# Reading the substitutions in a minibinder against a CENP-V/GFA domain protein

The target is a CENP-V/GFA domain-containing protein from Sulfitobacter: MSEQIELSGNCMCGAVTVTATASDPVLRACHCEMCRQHNSFAFVNIQTDADSIKISGPVKVFKSSDWAQRAFCETCGSTLWCGMQHDGSRNLAAGLFPDLGGAKMVQEYFSDDCLIGDGFAGDHQKLTRQETFALFAPSEGDNQ

The starting binder has 65 residues: GKSRKERKREMRKMKREMRREYEEFLEKHKDDPDSPETRRKRLQFEEMFAMMLFQFQNFLARNNQ

The predicted pose of the binder on its target:
Amino acid sequence: MSEQIELSGNCMCGAVTVTATASDPVLRACHCEMCRQHNSFAFVNIQTDADSIKISGPVKVFKSSDWAQRAFCETCGSTLWCGMQHDGSRNLAAGLFPDLGGAKMVQEYFSDDCLIGDGFAGDHQKLTRQETFALFAPSEGDNQ
Amino acid sequence: GKSRKERKREMRKMKREMRREYEEFLEKHKDDPDSPETRRKRLQFEEMFAMMLFQFQNFLARNNQ
């Protein structure tokens, strides 16, 4: 088994604290319009072990659609996470953590929406809108 | 909790259902794709796809050893 790391972070004012563990800590980015609006330029997620997330403090949640929600510190506005209402998932904003345990960017979604061109430096996968939607295309495995 | 296998099945089901809803949405609004209402809904689908991909890729990548 790979070693897991512990992540510990907080919002700008310190009132919200976040901890999690990560067995495979990687970064992913989304450049879609709503992710840009929730964040300054892109939403960057740090991958964590799903059941390991602990959050304390004044969290405010905005239901951004019938399916999704986005969270921020009620006191200072710091971006905390985004997720689906149905399963309570929380994709943590990587910027909350001063130490990412060596996590590397592995994918970017909606990269053709990036306002300055090429996204983040590196050899990782950068998916256009069309390529991002193609991950949802029908396949025989999806119909079992 | 749910087992890893059960969570994978649930995510695949959600993926299929959301793709179907998106395709129905595109067909229903093919004659006015750029109205403010249609544009807002399209952005919400894009948001949902990104969030599902974050979770689906995170789930698939957990057993890399």
């Amino acid at each position: 088994m790979s070693e897991q790391i512990e992540l510990s972070g907080n919002c700008m004012c310190g009132a919200v604290t976040v901890t999690a563990t990560a067995s495979d800590p990687v970064l992913r980015a989304c450049h879609c319009e709503m992710c840009r609006q929730h964040n300054s330029f892109a939403f960057v997620n740090i991958q964590t072990d799903a059941d390991s997330i602990k959050i304390s403090g004044p969290v405010k949640v905005f239901k951004s659609s019938d399916w999704a929600q986005r969270a921020f510190c009620e006191t200072c506005g710091s971006t905390l996470w985004c997720g689906m209402q149905h399963d309570g998932s929380r994709n943590l904003a990587a910027g909350l953590f001063p130490d990412l345990g060596g996590a590397k960017m592995v994918q970017e979604y909606f990269s053709d929406d990036c306002l300055i061109g090429d996204g983040f430096a590196g050899d990782h996968q950068k998916l256009t809108r069309q390529e991002t939607f193609a991950l949802f295309a029908p396949s025989e495995g999806d119909n079992q | 909790g749910k087992s890893r296998k059960e969570r994978k099945r649930e995510m695949r089901k959600m993926k299929r259902e959301m793709r179907r809803e998106y395709e129905e949405f595109l067909e229903k609004h093919k004659d006015d794709p750029d109205s403010p209402e249609t544009r807002r809904k399209r952005l919400q689908f894009e948001e949902m796809f990104a969030m599902m991909l974050f979770q689906f890729q995170n789930f698939l990548a957990r057993n890399n050893q």

The binder meets the site with two helices. Helix 2 crosses target strands carrying Cys30, Phe43, Cys82, Met84 and Tyr109, with polar Arg70 and Asn91 alongside. Both helices reach the target's Trp67 and its hydrophobic stretch from Phe133 to Phe136.

All structures and effects here are computed, not measured, with each effect drawn from a comparison of predicted interfaces. Every mutant is made from the running best and judged against it.

## 1. Met51 to Ile

Changing binder Met51 to Ile in helix 2 leaves predicted binding about the same. The shorter, branched side chain keeps target Cys82, Gly83 and Met84 but no longer reaches Ala68 or Arg70. Nearby, binder Gln55 moves its hydrogen bond from target Asn91 to Ser89. The starting design remains the running best.

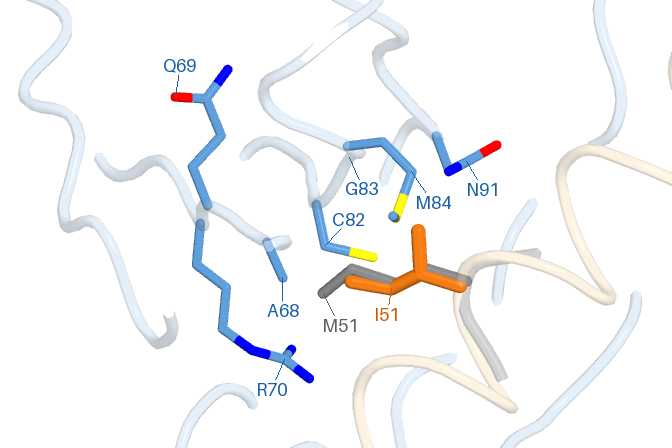
Met51 to Ile, with the old side chain gray, the new one orange, and target residues including Cys82 and Met84 blue. Here and below, any dashes link polar atoms that lie close in one sampled model; some don't hold up in repeat predictions, and the text doesn't count them.

## 2. Glu46 to Arg

Swapping binder Glu46 to Arg in helix 2 has no clear predicted effect. A salt bridge to target Arg129 becomes a pairing of like charges, while contact with target Phe110 and Phe133 persists. The swap also removes a negative charge from beside target Asp113, which may offset the loss. It is not kept.

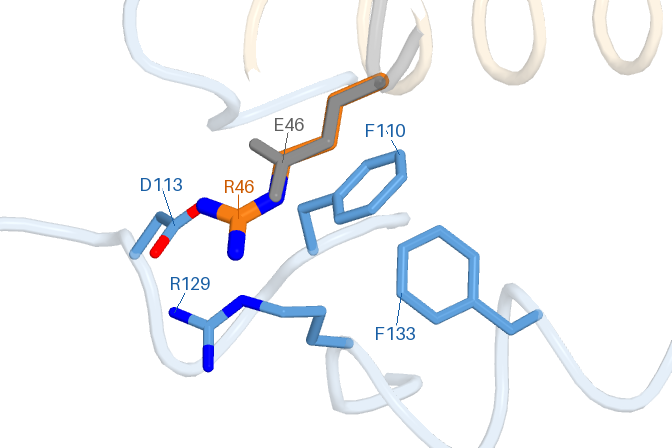
Glu46 to Arg beside target Phe110, Asp113, Arg129 and Phe133.

## 3. Gln55 to Ser

With Gln55 changed to Ser in helix 2, the binder is predicted to bind more tightly. Glutamine rests against target Ser89 and hydrogen bonds to Asn91, whereas serine only grazes them. The contacts do not explain the gain, though a small side chain may fit more easily here. This mutant becomes the running best.

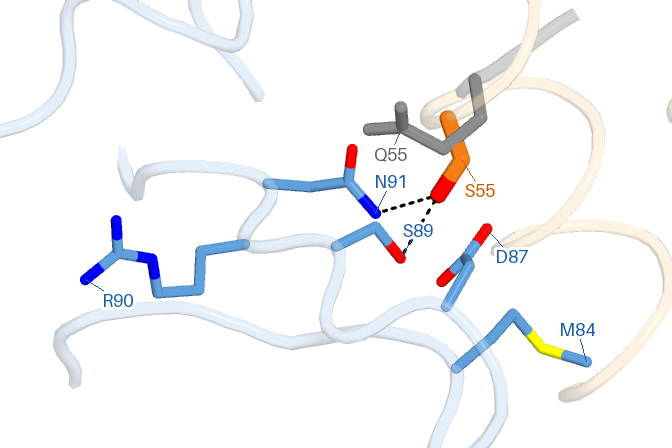
Gln55 to Ser near target Met84, Ser89 and Asn91.

## 4. Arg42 to Glu

The substitution of binder Arg42 to Glu in helix 2 is predicted to destabilize the complex. The arginine has no steady partner, and the glutamate only brushes target Arg129. The cost may be indirect, since binder Arg39 loses its salt bridge to target Glu33. Arg42 stays.

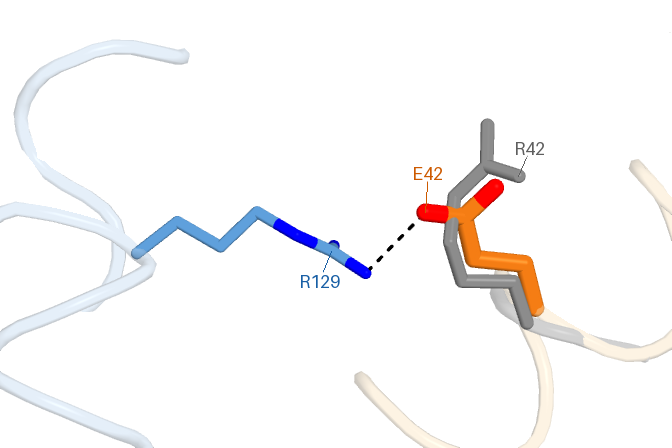
Arg42 to Glu with target Arg129.

## 5. Gln44 to Glu

Taking binder Gln44 to Glu in helix 2 makes binding neither more nor less likely, by the model. Glutamine touches target Met34, Ser65 and Trp67, and glutamate retains only Ser65. The lost contacts seem to contribute little, and the running best is unchanged.

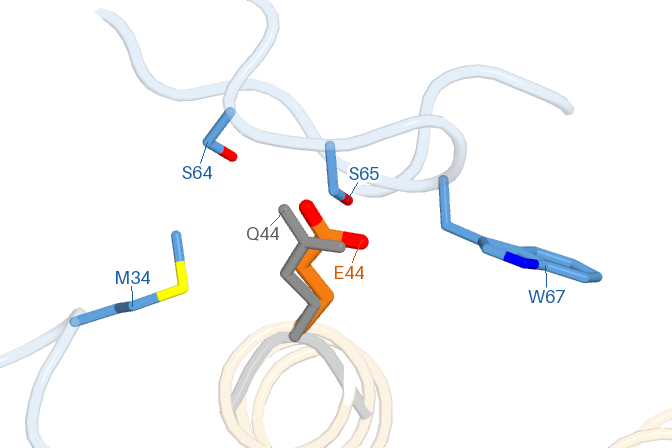
Gln44 to Glu among target Met34, Ser64, Ser65 and Trp67.

## 6. Leu43 to Asn, Met48 to Ala and Met52 to Phe

This mutant combines Leu43 to Asn, Met48 to Ala and Met52 to Phe in binder helix 2, and the predicted effect is positive. Asn43 keeps leucine's contacts with target Glu33 and Met34, and its amide adds a hydrogen bond to Glu33. Ala48 still touches target Trp67 and Phe52 still touches target Phe136, but both positions let go of target Met84.

Helix 1 fills in, with binder Met14 reaching target Trp67 and binder Met18 reaching target Met84 and Phe136. Binder Lys41 and Phe45 lose contact with that tryptophan. No single substitution can take the credit, and all three are carried forward.

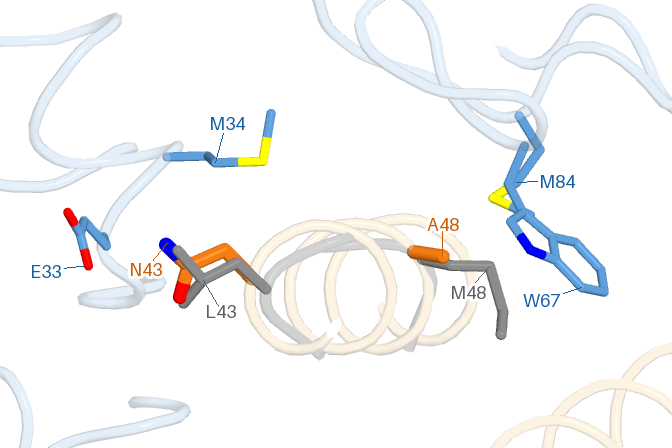
Leu43 to Asn and Met48 to Ala with target Glu33, Met34, Trp67 and Met84.

## 7. Lys15 to Arg, Arg19 to Met and Phe54 to Ala

Together, binder Lys15 to Arg and Arg19 to Met in helix 1 and Phe54 to Ala in helix 2 leave predicted binding essentially level. Arg15 loses lysine's hydrogen bond to the backbone of target Leu135, while Met19 keeps most of arginine's neighbours, target Phe133, Phe136 and Ala137.

Ala54 largely vacates a broad patch that includes target Arg28, Cys30, Phe43 and Tyr109. New contacts, from binder Ala50 to target Phe110 and binder Met51 to target Phe43, may compensate, as may the helix 1 changes. The set is not kept.

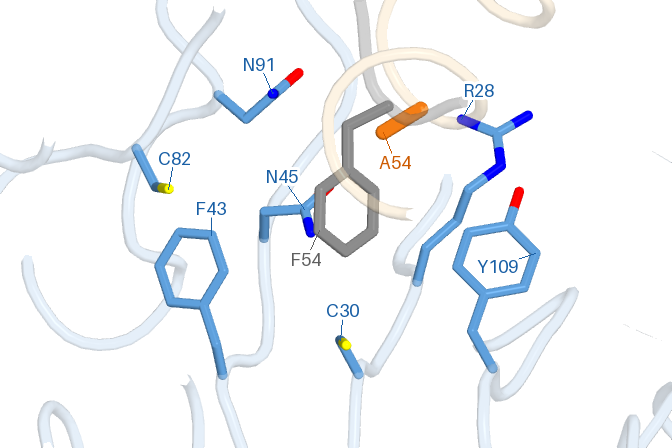
Phe54 to Ala facing target Arg28, Cys30, Phe43, Asn45 and Tyr109.

## 8. Glu17 to Gln

The predicted effect of binder Glu17 to Gln is neutral. Neither side chain makes lasting contact with the target from this helix 1 position, so the charge probably matters little to the interface. The running best keeps Glu17.

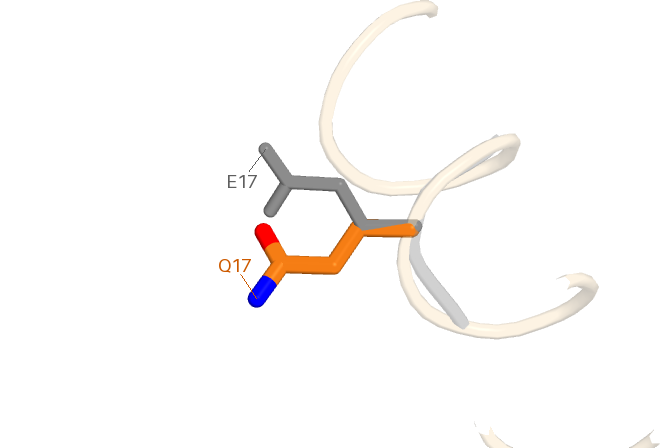
Glu17 to Gln, with no target residue close enough to be drawn.

## 9. Glu46 to Ala

Trimming binder Glu46 to Ala leaves the complex about as stable, by the model. Alanine still touches target Phe110, but gives up both the salt bridge to Arg129 and the like-charge approach to Asp113. As with arginine, this suggests that a position between opposite target charges has little net preference. Glu46 is retained.

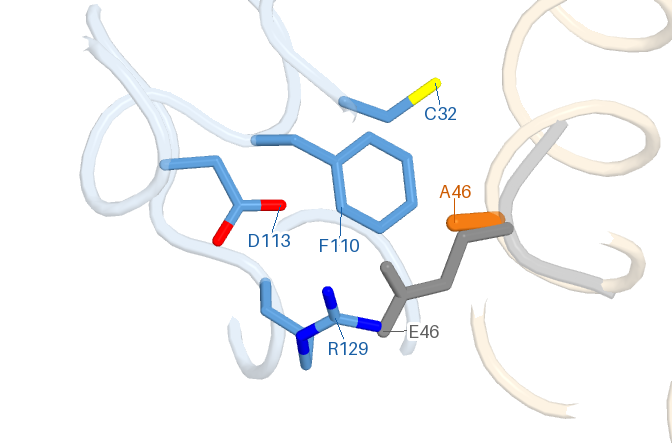
Glu46 to Ala near target Cys32, Phe110, Asp113 and Arg129.

## 10. Arg16 to Glu

Reversing a helix 1 charge, binder Arg16 to Glu, makes no real difference to predicted binding. The salt bridge to target Asp142 disappears, and glutamate finds no new partner. Asp142 lies in a loop near the end of the chain, where an ion pair may be worth little. The substitution is set aside.

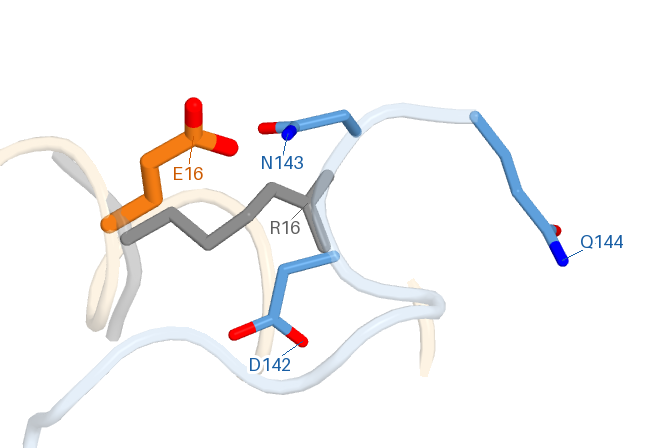
Arg16 to Glu by target Asp142, Asn143 and Gln144.

## 11. Phe54 to Gln

With Phe54 changed to Gln, the binder is predicted to bind more weakly. The ring spans target Arg28, Ala29, Cys30, Phe43, Asn45, Asn91 and Tyr109. Glutamine manages only a hydrogen bond to Asn45 and contact with Tyr109.

A polar amide probably pays more to shed water here than that bond returns. Lost bulk may not be the whole explanation, since alanine is tolerated alongside the other changes in mutant 7. Phe54 stays.

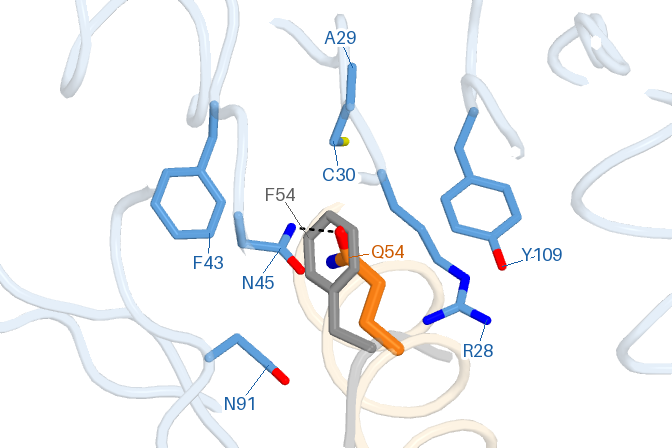
Phe54 to Gln amid target Arg28, Cys30, Phe43, Asn45 and Tyr109.

## 12. Met51 to Ile

Binder Met51 to Ile, now made on a design carrying mutants 3 and 6, is predicted to stabilize the complex. Isoleucine again holds target Cys82, Gly83 and Met84 and releases Ala68 and Arg70, and a backbone hydrogen bond to target Asn91 also goes. Elsewhere, binder Asn58 gains a hydrogen bond to target Asn45, and binder Gln44 and Ala50 meet target Met34 and Phe110, respectively.

The same substitution is neutral in mutant 1, so the altered neighbours may let the helix settle better around a compact side chain. This is the new running best.

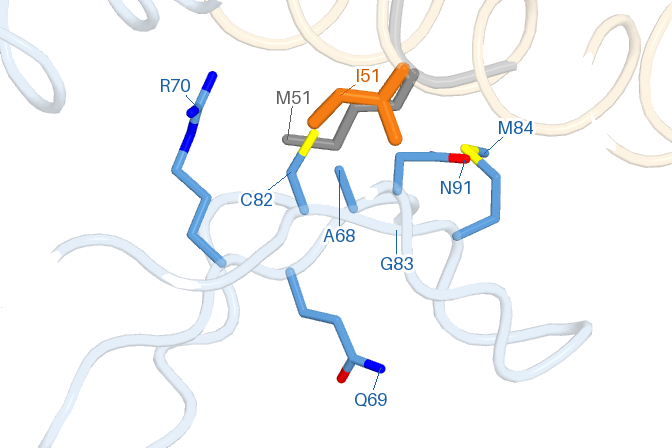
Met51 to Ile with target Ala68, Arg70, Cys82, Met84 and Asn91.

## 13. Gln44 to Glu

On this running best, binder Gln44 to Glu has a negligible predicted effect. Glutamate stays against target Ser65 but loses Met34 and the hydrogen bond to the Ser64 backbone, plausibly because it lacks the amide's donor group. That bond appears dispensable, and the mutant is not carried forward.

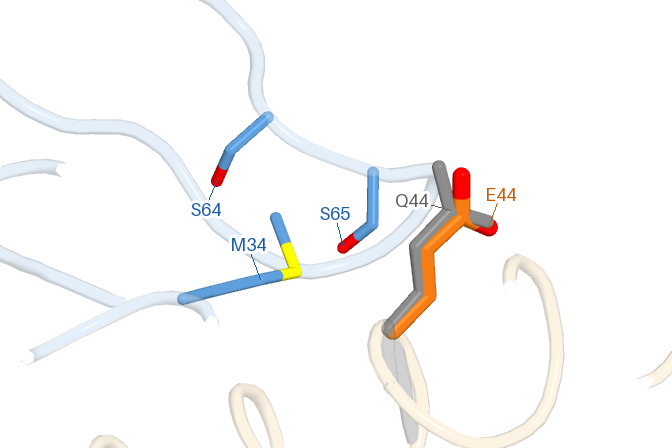
Gln44 to Glu next to target Met34, Ser64 and Ser65.

## 14. Glu47 to Ile, Phe49 to Val and Phe52 to Asn

A binder carrying Glu47 to Ile, Phe49 to Val and Phe52 to Asn in helix 2 is predicted to bind far more weakly. Glu47 makes a salt bridge to target Arg70 and a hydrogen bond to target Ser64. Isoleucine can make neither, and lies against target Cys32, Met34 and Cys35.

Val49 still reaches target Phe133 and Phe136 and adds Phe110, while Asn52 keeps target Phe136 but loses Met84. Removing a polar anchor and two aromatic rings could each be costly, and their shares cannot be separated. The running best stands.

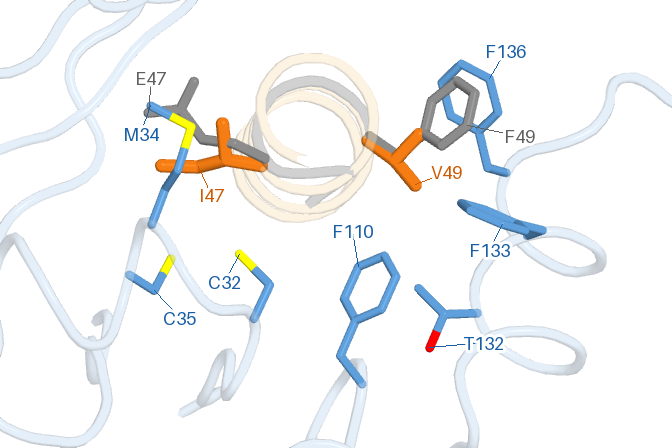
Glu47 to Ile and Phe49 to Val with target Cys32, Met34, Phe110, Phe133 and Phe136.

## 15. Arg12 to Met

Predicted binding holds steady when binder Arg12 goes to Met in helix 1. Arginine only skims target Asp142, and methionine has no regular partner, so there seems little to lose or gain. Arg12 remains.

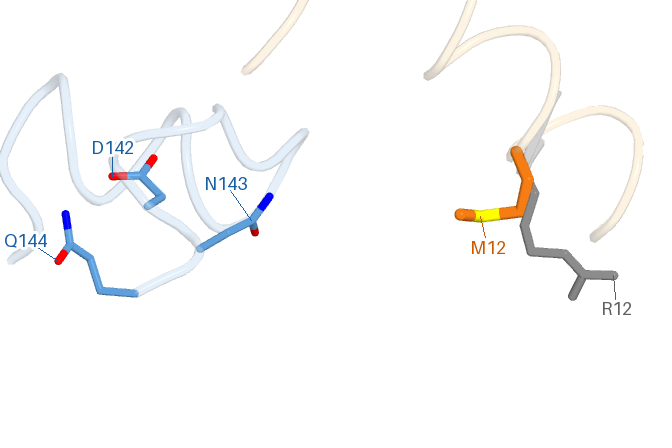
Arg12 to Met near target Asp142, Asn143 and Gln144.

## 16. Lys15 to Val

Changing Lys15 to Val makes the binder more likely to bind, by the model. Valine gives up the hydrogen bond to the target Leu135 backbone and the salt bridge to target Asp142, keeping only Phe136. Binder Arg12 now also meets that ring. At target Trp67, binder Glu21 gains a hydrogen bond and Tyr22 makes contact, while Met14 loses its own.

A compact hydrophobic residue may let helix 1 sit more favorably between these aromatic residues. Val15 joins the running best.

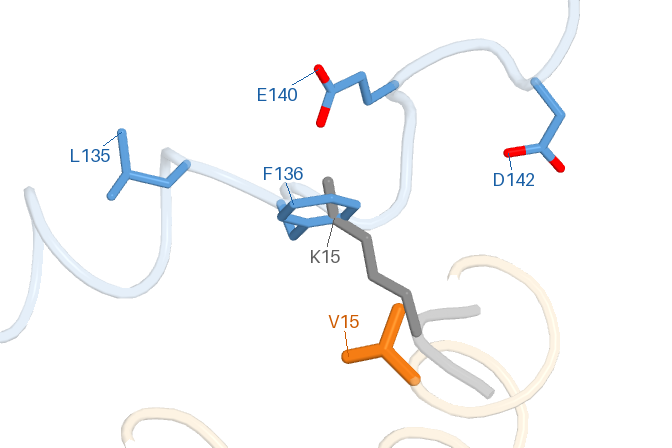
Lys15 to Val beside target Leu135, Phe136, Glu140 and Asp142.

## 17. Arg19 to Trp

For binder Arg19 to Trp, the predicted effect is negative. Arginine hydrogen bonds to the backbone of target Phe136 and touches Pro138. Tryptophan loses that bond while covering more surface, across target Phe133, Phe136, Ala137 and Pro138.

The interactions gained with Val15 also go: binder Arg12 leaves target Phe136, and target Trp67 loses binder Tyr22 and its hydrogen bond to Glu21. Since methionine is tolerated here in mutant 7, the rigid ring may be displacing helix 1. Arg19 is kept.

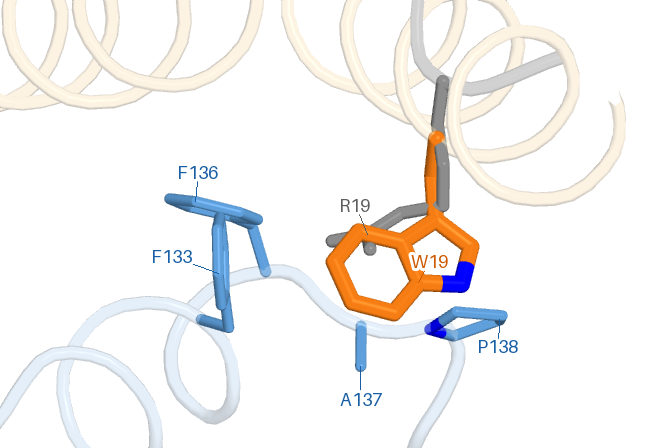
Arg19 to Trp against target Phe133, Phe136, Ala137 and Pro138.

## What this target wants from a binder

The overall best is mutant 16, which is predicted to bind far more tightly than the start and has a confidently modelled interface. It carries Lys15 to Val, Leu43 to Asn, Met48 to Ala, Met51 to Ile, Met52 to Phe and Gln55 to Ser.

Its sequence is: GKSRKERKREMRKMVREMRREYEEFLEKHKDDPDSPETRRKRNQFEEAFAIFLFSFQNFLARNNQ

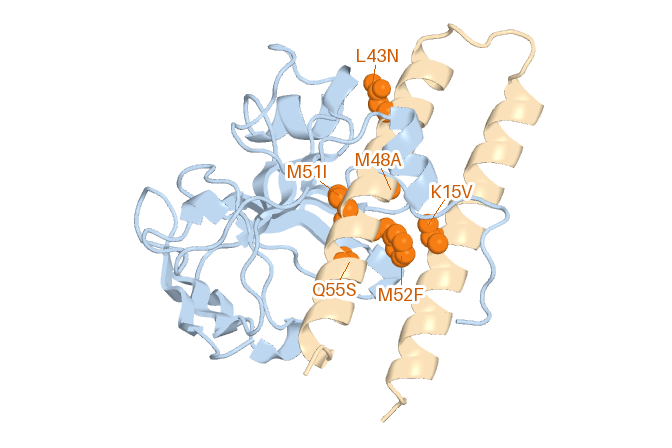
The final complex, with the target pale blue, the binder pale orange and side chains that differ from the start as orange spheres.

The predictions favor a hydrophobic face on binder helix 2: Phe54 on the patch around target Phe43 and Tyr109, and Ile51, given its final neighbours, against target Cys82 to Met84. Small, polar Ser55 suits the edge, where it hydrogen bonds to target Ser89 and Asn91 in the final model. Binder Glu47 pairs with target Arg70, and binder Phe49 and Phe52 meet target Phe136, though these three are supported only as a group. The same caveat applies to binder Asn43, Ala48 and Phe52.

On helix 1, the predictions favor compact Val15 and flexible Arg19 beside target Phe136. Binder positions 12, 16, 17, 44 and 46 tolerate the substitutions tried, even where a salt bridge is lost. The changes to avoid, by the model, are glutamine at 54, tryptophan at 19, glutamate at 42 and, above all, the combined loss of Glu47 and the rings at 49 and 52.